Client: The target is a bacterial ABM domain-containing protein: MIVTVVDIYVKSEKIDEFIEATTLNHKSSVMEEGNLRFDFLQDRSKPNHFLLYEAYESEDAAAAHKKTDHYLKWKSTVESWMERPRIGTQTNVIEPSDIASWKR

The starting nanobody is: QWQLVESGGGLVQAGGSLRLSCTASGFTVSSGFIGWYRQTAGNEREWVAFINVNGIIFYADSVKGRFTISRDNAKNTVYLQMNSLKPEDTAVYYCAASDDDDFDIGESAFAYWGQGTPVTVSS

Structure prediction before any mutation:
């Protein structure tokens, strides 16, 4: 199981557009085989700061995400809106340790 | 098999300029996300400047307007032109590259790192 926390900062004038584009990417990503989570979160104190909380059953499933049409469309749509490069942090899961607890 | 070699570091007075070079072998510098980190003693590495495959460039806030990243595909080389240098710019500068066309600067996204080139800016 691979869990990644992605930090994203967008240009202030692109916040609404980013939310719209990433909502579409979220809806498709949660339907991918091997996806467990694809939570799209906004920092309450910094409206241009977002987190993606991504969980996949395997490294292969996580890699397959980046080859999907919805990911490639999302990437091309949003890359010029970034205030700074995104930072993906891969994590070891301590809890919940049971994969059934991740499925929803 | 993949290598990155930095050069151009040294000692310079505040307000001066240096140009760092990062020459790649075993891959093409325009085929991936490539750029520069720096590290001061006792601190984590921090990103400085990066360029993606589409030519989109990012600078850290601390270097905007003073540093310029560029790419010379014929020489398979990425440059960091550092102008108006400050003592705070003193660090070891590392070149880092990924063959992924993402704009992710998480350290795990970079498979290849140079050995680092020291830069000292004296007052």
């Amino acid at each position: 199981m691979i869990v990644t926390v992605v930090d994203i900062y967008v240009k202030s004038e692109k916040i609404d557009e980013f939310i719209e584009a990433t909502t579409l990417n979220h809806k498709s990503s949660v339907m991918e085989e091997g996806n467990l989570r694809f939570d799209f979160l906004q920092d309450r104190s910094k409206p241009n700061h977002f987190l993606l909380y991504e969980a996949y059953e395997s490294e292969d499933a996580a890699a397959a995400h980046k080859k999907t049409d919805h990911y490639l469309k999302w990437k091309s749509t949003v890359e010029s809106w970034m205030e700074r490069p995104r930072i993906g942090t891969q994590t070891n899961v301590i809890e919940p340790s049971d994969i059934a607890s991740w499925k929803r | 098999q993949w290598q990155l070699v930095e050069s151009g570091g040294g000692l310079v007075q505040a307000g001066g300029s240096l140009r760092l070079s990062c020459t790649a072998s075993g891959f093409t510098v325009s085929s991936g996300f490539i750029g520069w980190y720096r590290q001061t003693a006792g601190n984590e590495r921090e990103w400085v400047a990066f360029i993606n495959v589409n030519g989109i460039i990012f600078y850290a806030d601390s270097v905007k307007g003073r540093f310029t990243i560029s790419r010379d595909n014929a020489k398979n080389t990425v440059y960091l032109q550092m102008n108006s240098l400050k003592p705070e710019d003193t660090a070891v500068y590392y070149c880092a590259a990924s063959d992924d066309d993402d704009f992710d600067i998480g350290e795990s996204a970079f498979a290849y790192w140079g050995q680092g080139t020291p830069v000292t800016v004296s007052s």

Consultant: All structures and binding outcomes here are computed predictions, not laboratory measurements.

Client: Numbering each chain sequentially, might the binder's F103E+I105Q variant be expected to bind more poorly?

Consultant: Yes, poorer binding is expected. In the starting CDR3, Phe103 rests against target Glu79, Met82 and Arg86, and Ile105 against target Pro85 and Ile87. Both form backbone hydrogen bonds with Arg86. The variant cannot be placed reliably. Polar side chains probably cover this surface badly, but the two effects are inseparable here.

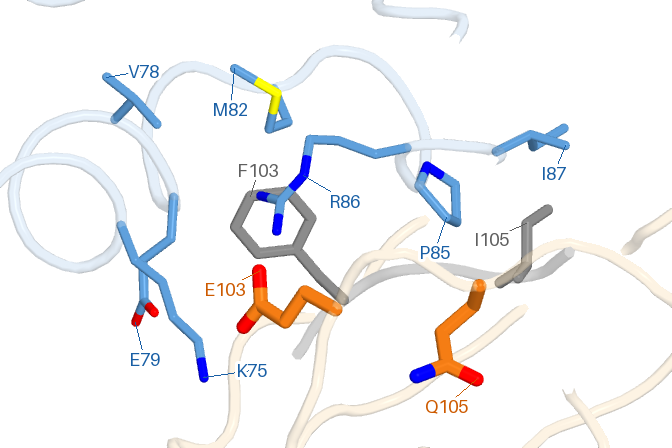
F103E+I105Q near target Met82, Pro85 and Arg86, with old side chains gray, new ones orange and target residues blue. Dashes in these pictures mark polar contacts in a single prediction; the text goes by what most predictions agree on, which may be fewer bonds.

Client: What is the expected binding outcome of I56K?

Consultant: Probably diminished binding. Ile56 in CDR2 lies against target Glu79. Lysine might seem a natural partner for that acid, but this design has no dependable pose to show a salt bridge.

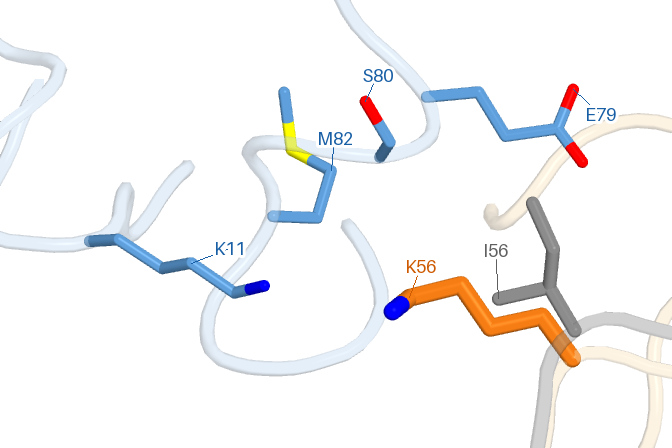
I56K near target Glu79 and Ser80.

Client: Is the S108P version a better binder than the baseline?

Consultant: No, it is predicted to be poorer. Ser108 in CDR3 grazes target Gly88 and Gln90, while proline makes no lasting contact. Binder Phe103 also leaves target Glu79, and binder Ile105 loses its backbone bond to target Arg86. Proline's rigid backbone may distort the loop.

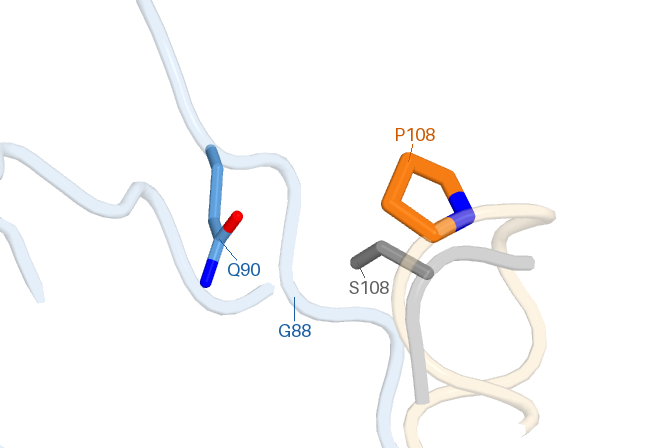
S108P near target Gly88 and Gln90.

Client: Tell me what D102I does to affinity for the target.

Consultant: It lowers predicted affinity. Asp102 in CDR3 forms salt bridges with target Lys66 and Arg86 and a hydrogen bond with target Tyr71. Isoleucine can form neither kind of bond and only leans on Tyr71. Binder Phe103 and Asp104 also lose their contacts with target Glu79 and Gly88, respectively. This basic patch appears to prefer an acid.

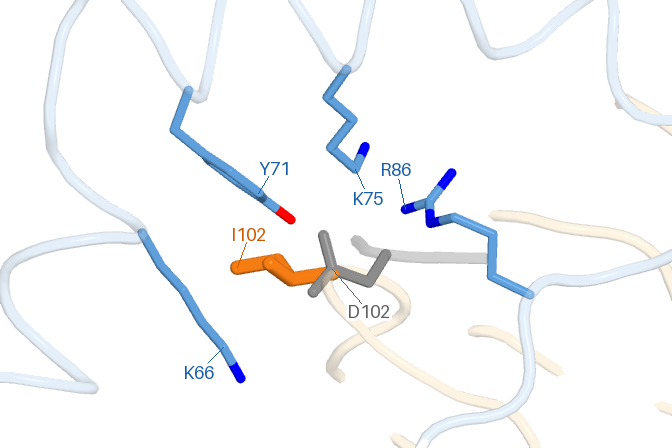
D102I among target Lys66, Tyr71 and Arg86.

Client: Might F58V+D102L be expected to weaken binding?

Consultant: Yes, much poorer binding is expected, with no reliable placement. Phe58 in CDR2 covers target Met82, Arg84 and Pro85. Valine is probably too small for that, and leucine removes the binder's charge at 102. Either change could be responsible, or both.

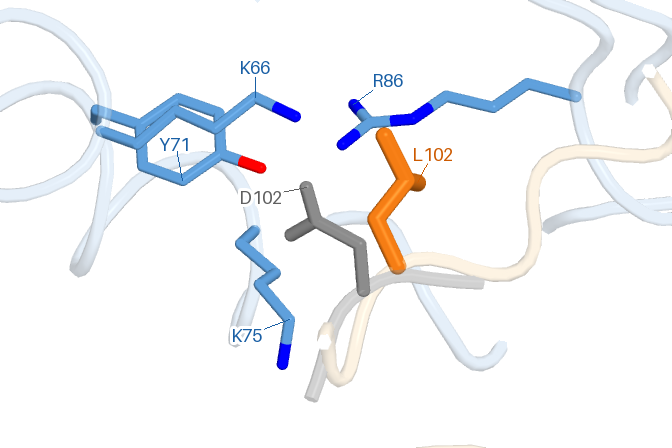
D102L, with the variant laid onto the earlier design's pose, near target Lys66, Tyr71 and Arg86.

Client: What outcome is expected for F58W?

Consultant: Probably improved binding, so this becomes the baseline. Like phenylalanine, tryptophan lies against target Arg84 and Pro85, but it also hydrogen bonds to the backbone of target Met82. Its ring NH supplies a donor that phenylalanine lacks, which plausibly explains the gain.

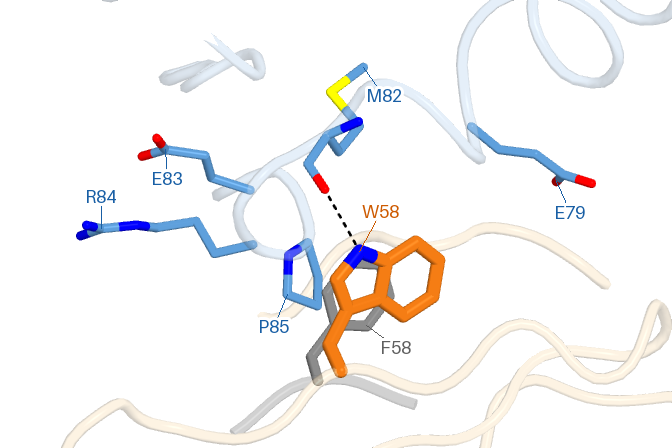
F58W beside target Met82, Arg84 and Pro85.

Client: Does W58R+I105Y bind better than this baseline?

Consultant: No, it is predicted to be far poorer, and its pose is uncertain. Arginine gives up the ring that fits the target's Met82 to Pro85 loop. Binder Ile105 has no stable contact in this baseline's model, but tyrosine's bulk could still contribute to the loss.

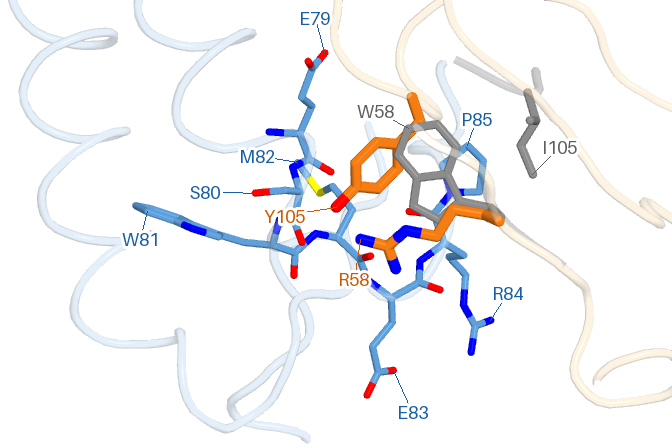
W58R+I105Y, laid onto the earlier design's pose, near target Met82, Arg84 and Pro85.

Client: Tell me how D104Q affects affinity.

Consultant: It lowers predicted affinity sharply. Asp104 in CDR3 only brushes target Arg86, and glutamine actually gains a backbone bond there. However, binder Asn52 loses its hydrogen bond to target Glu79, and binder Asp101 stops packing against target Lys75. The aspartate may support the loop's shape or charge, though the contacts hardly explain so large a drop.

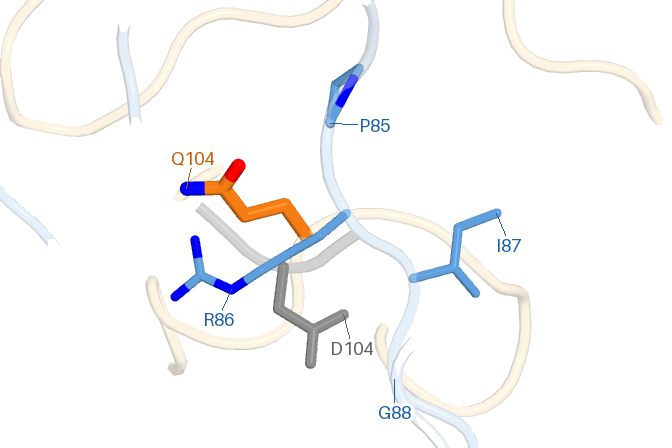
D104Q beside target Arg86, Ile87 and Gly88.

Client: Might the F103V variant bind more poorly?

Consultant: Yes, far poorer binding is expected. The baseline's Phe103 sits against target Arg86, whereas valine holds no steady contact, and binder Asp101 again loses its packing with target Lys75. Valine seems too short to reach.

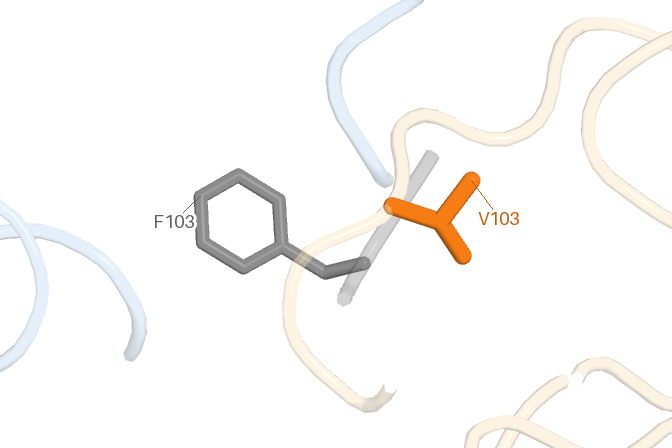
F103V, with the old binder laid onto the new pose and no target residue close enough to draw.

Client: What is the expected outcome of F33L+D101E?

Consultant: Probably diminished binding. Phe33 in CDR1 touches target Pro85, a contact leucine fails to keep. Asp101 in CDR3 has packing and a salt bridge with target Lys75, while the longer glutamate makes only a hydrogen bond involving the backbone. Both changes look conservative, yet either could account for the loss.

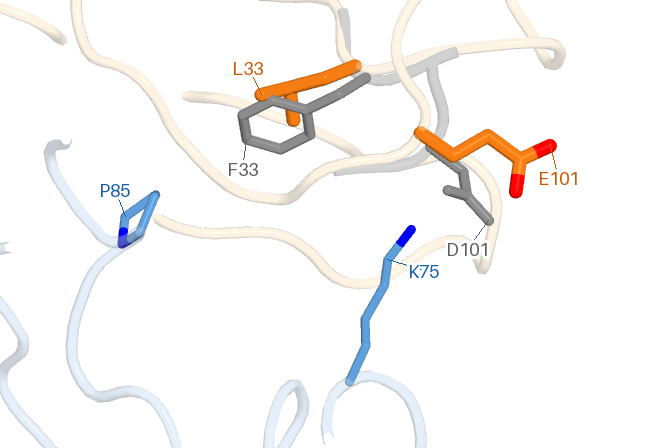
F33L+D101E with target Lys75 and Pro85.

Client: Is the F103I version better than the baseline?

Consultant: No, it is modelled as poorer. Isoleucine keeps the contact with target Arg86, adds a backbone bond to it and reaches target Glu79. Binder Asp61 gains a salt bridge with target Arg84, while binder Asp101 loses its packing with target Lys75. These mostly favorable shifts do not explain the result.

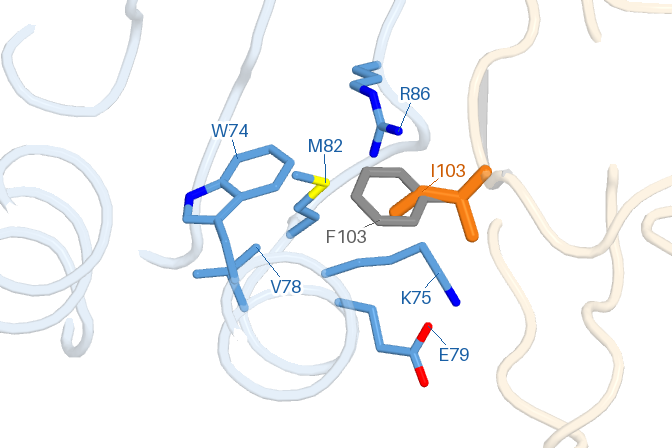
F103I near target Glu79, Met82 and Arg86.

Client: Tell me what F103W does to affinity.

Consultant: It raises predicted affinity and joins F58W in the baseline. Where phenylalanine meets only target Arg86, tryptophan also spans target Trp74, Lys75, Val78, Glu79 and Met82, and bonds backbone to backbone with Arg86. The broad ring probably fills the space between helix and loop. Binder Asp102 gains contacts with target Lys66 and Arg86, although binder Asp101 loses its packing and salt bridge with target Lys75 and nears the like-charged target Glu79.

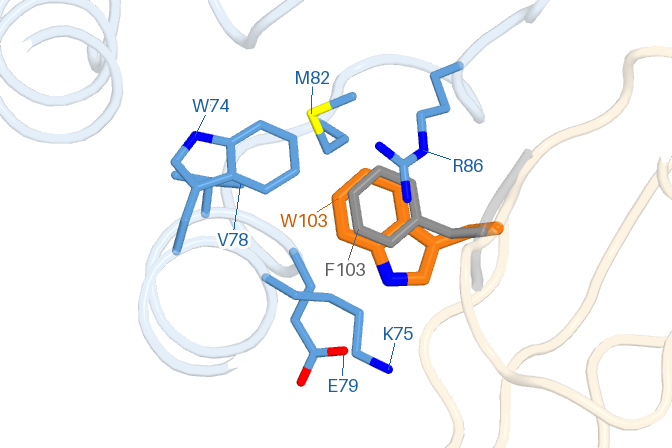
F103W among target Trp74, Lys75, Val78, Glu79, Met82 and Arg86.

Client: Might W58Q+S108R be expected to bind more poorly?

Consultant: Yes, much poorer binding is expected, with no trustworthy pose. Glutamine can donate a hydrogen bond but lacks the flat face that binder Trp58 lays over target Met82, Arg84 and Pro85. Arginine also adds bulk and charge where binder Ser108 just skims target Gln90, so the blame cannot be assigned to one change.

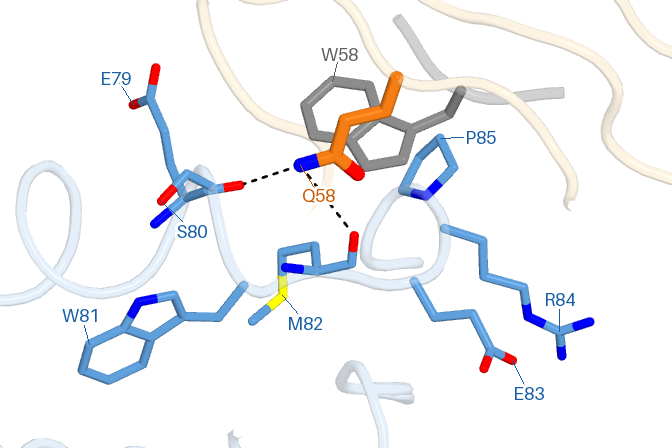
W58Q near target Met82, Arg84 and Pro85.

Client: What binding outcome is expected from I56Y+F110L?

Consultant: Probably improved binding, and both changes enter the baseline. Binder Tyr56 lies against target Glu79 and Ser80, as isoleucine does. Position 110 in CDR3 has no lasting target contact before or after, and binder Trp103 loses its packing with target Trp74 and Arg86. Tyrosine may cover the helix better, or leucine may help indirectly, but the contacts do not settle it.

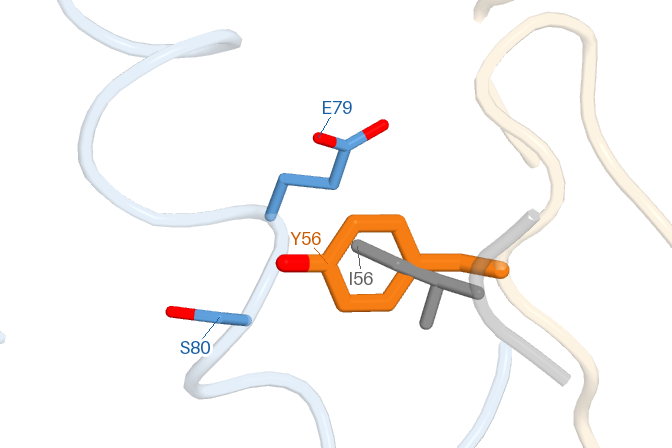
I56Y beside target Glu79 and Ser80.

Client: Is I105V an improvement on the baseline?

Consultant: No, they are predicted to be on par, so isoleucine stays. In this baseline, Ile105 contacts target Pro85 and Ile87 and bonds to the backbone of target Arg86. Valine keeps all of this, and binder Asp104 gains packing with Arg86. The extra carbon seems dispensable.

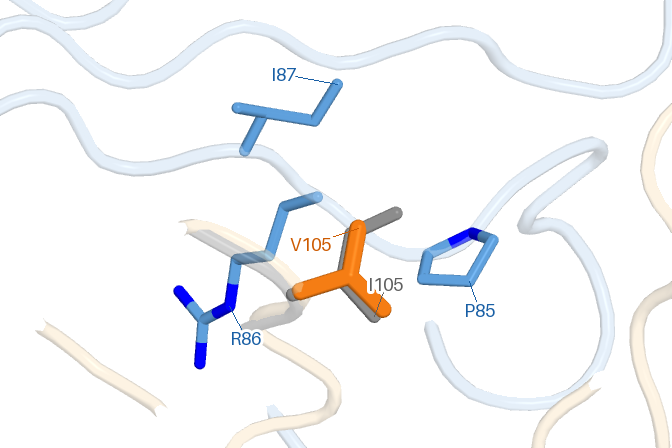
I105V beside target Pro85, Arg86 and Ile87.

Client: Tell me what I105L does to affinity.

Consultant: It leaves predicted affinity about the same, and the baseline stands. Leucine preserves the packing with target Pro85 and Ile87 and the backbone bond to target Arg86, which binder Asp104 again settles against. This nonpolar patch apparently tolerates different branching.

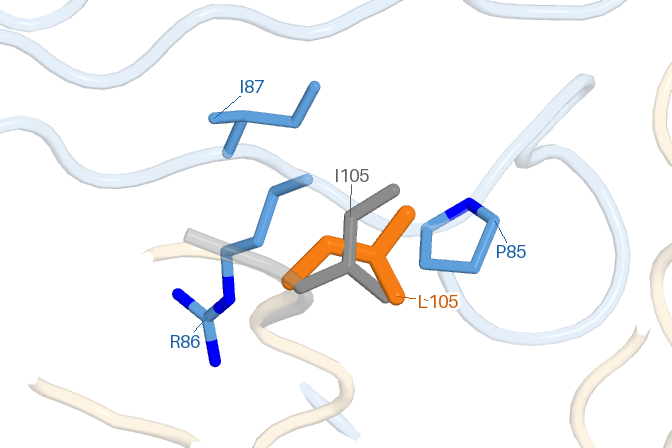
I105L beside target Pro85, Arg86 and Ile87.

Client: Which design is best overall?

Consultant: I56Y+F58W+F103W+F110L, which has a confidently modelled interface and is predicted to bind far better than the start: QWQLVESGGGLVQAGGSLRLSCTASGFTVSSGFIGWYRQTAGNEREWVAFINVNGYIWYADSVKGRFTISRDNAKNTVYLQMNSLKPEDTAVYYCAASDDDDWDIGESALAYWGQGTPVTVSS

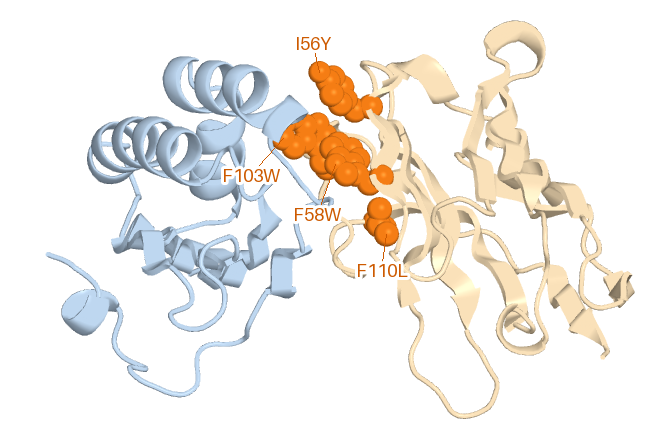
The final complex, with the target pale blue, the binder pale orange and side chains that differ from the start as orange spheres.

Client: What does this target want from a binder?

Consultant: The predictions favor large aromatics at two binder positions: tryptophan at 58, covering target Met82, Arg84 and Pro85 while bonding to the backbone, and tryptophan at 103, against the target helix around Val78. They also favor tyrosine at binder 56 with leucine at 110, though the evidence covers only the pair.

Around these, they favor keeping the binder's CDR3 aspartates, most clearly Asp102, facing target Lys66 and Tyr71, and Asp104. Binder position 105 accepts isoleucine, valine or leucine, and it joins 103 in backbone pairing with target Arg86. Binder Phe33 and framework Trp47 complete the cover over target Pro85.

On the binder, they disfavor smaller aliphatic residues at 103, a hydrophobic residue at 102, glutamine at 104, lysine at 56 and proline at 108. Every design lacking an aromatic at 58 is also predicted to bind far more poorly, although each carries a second change.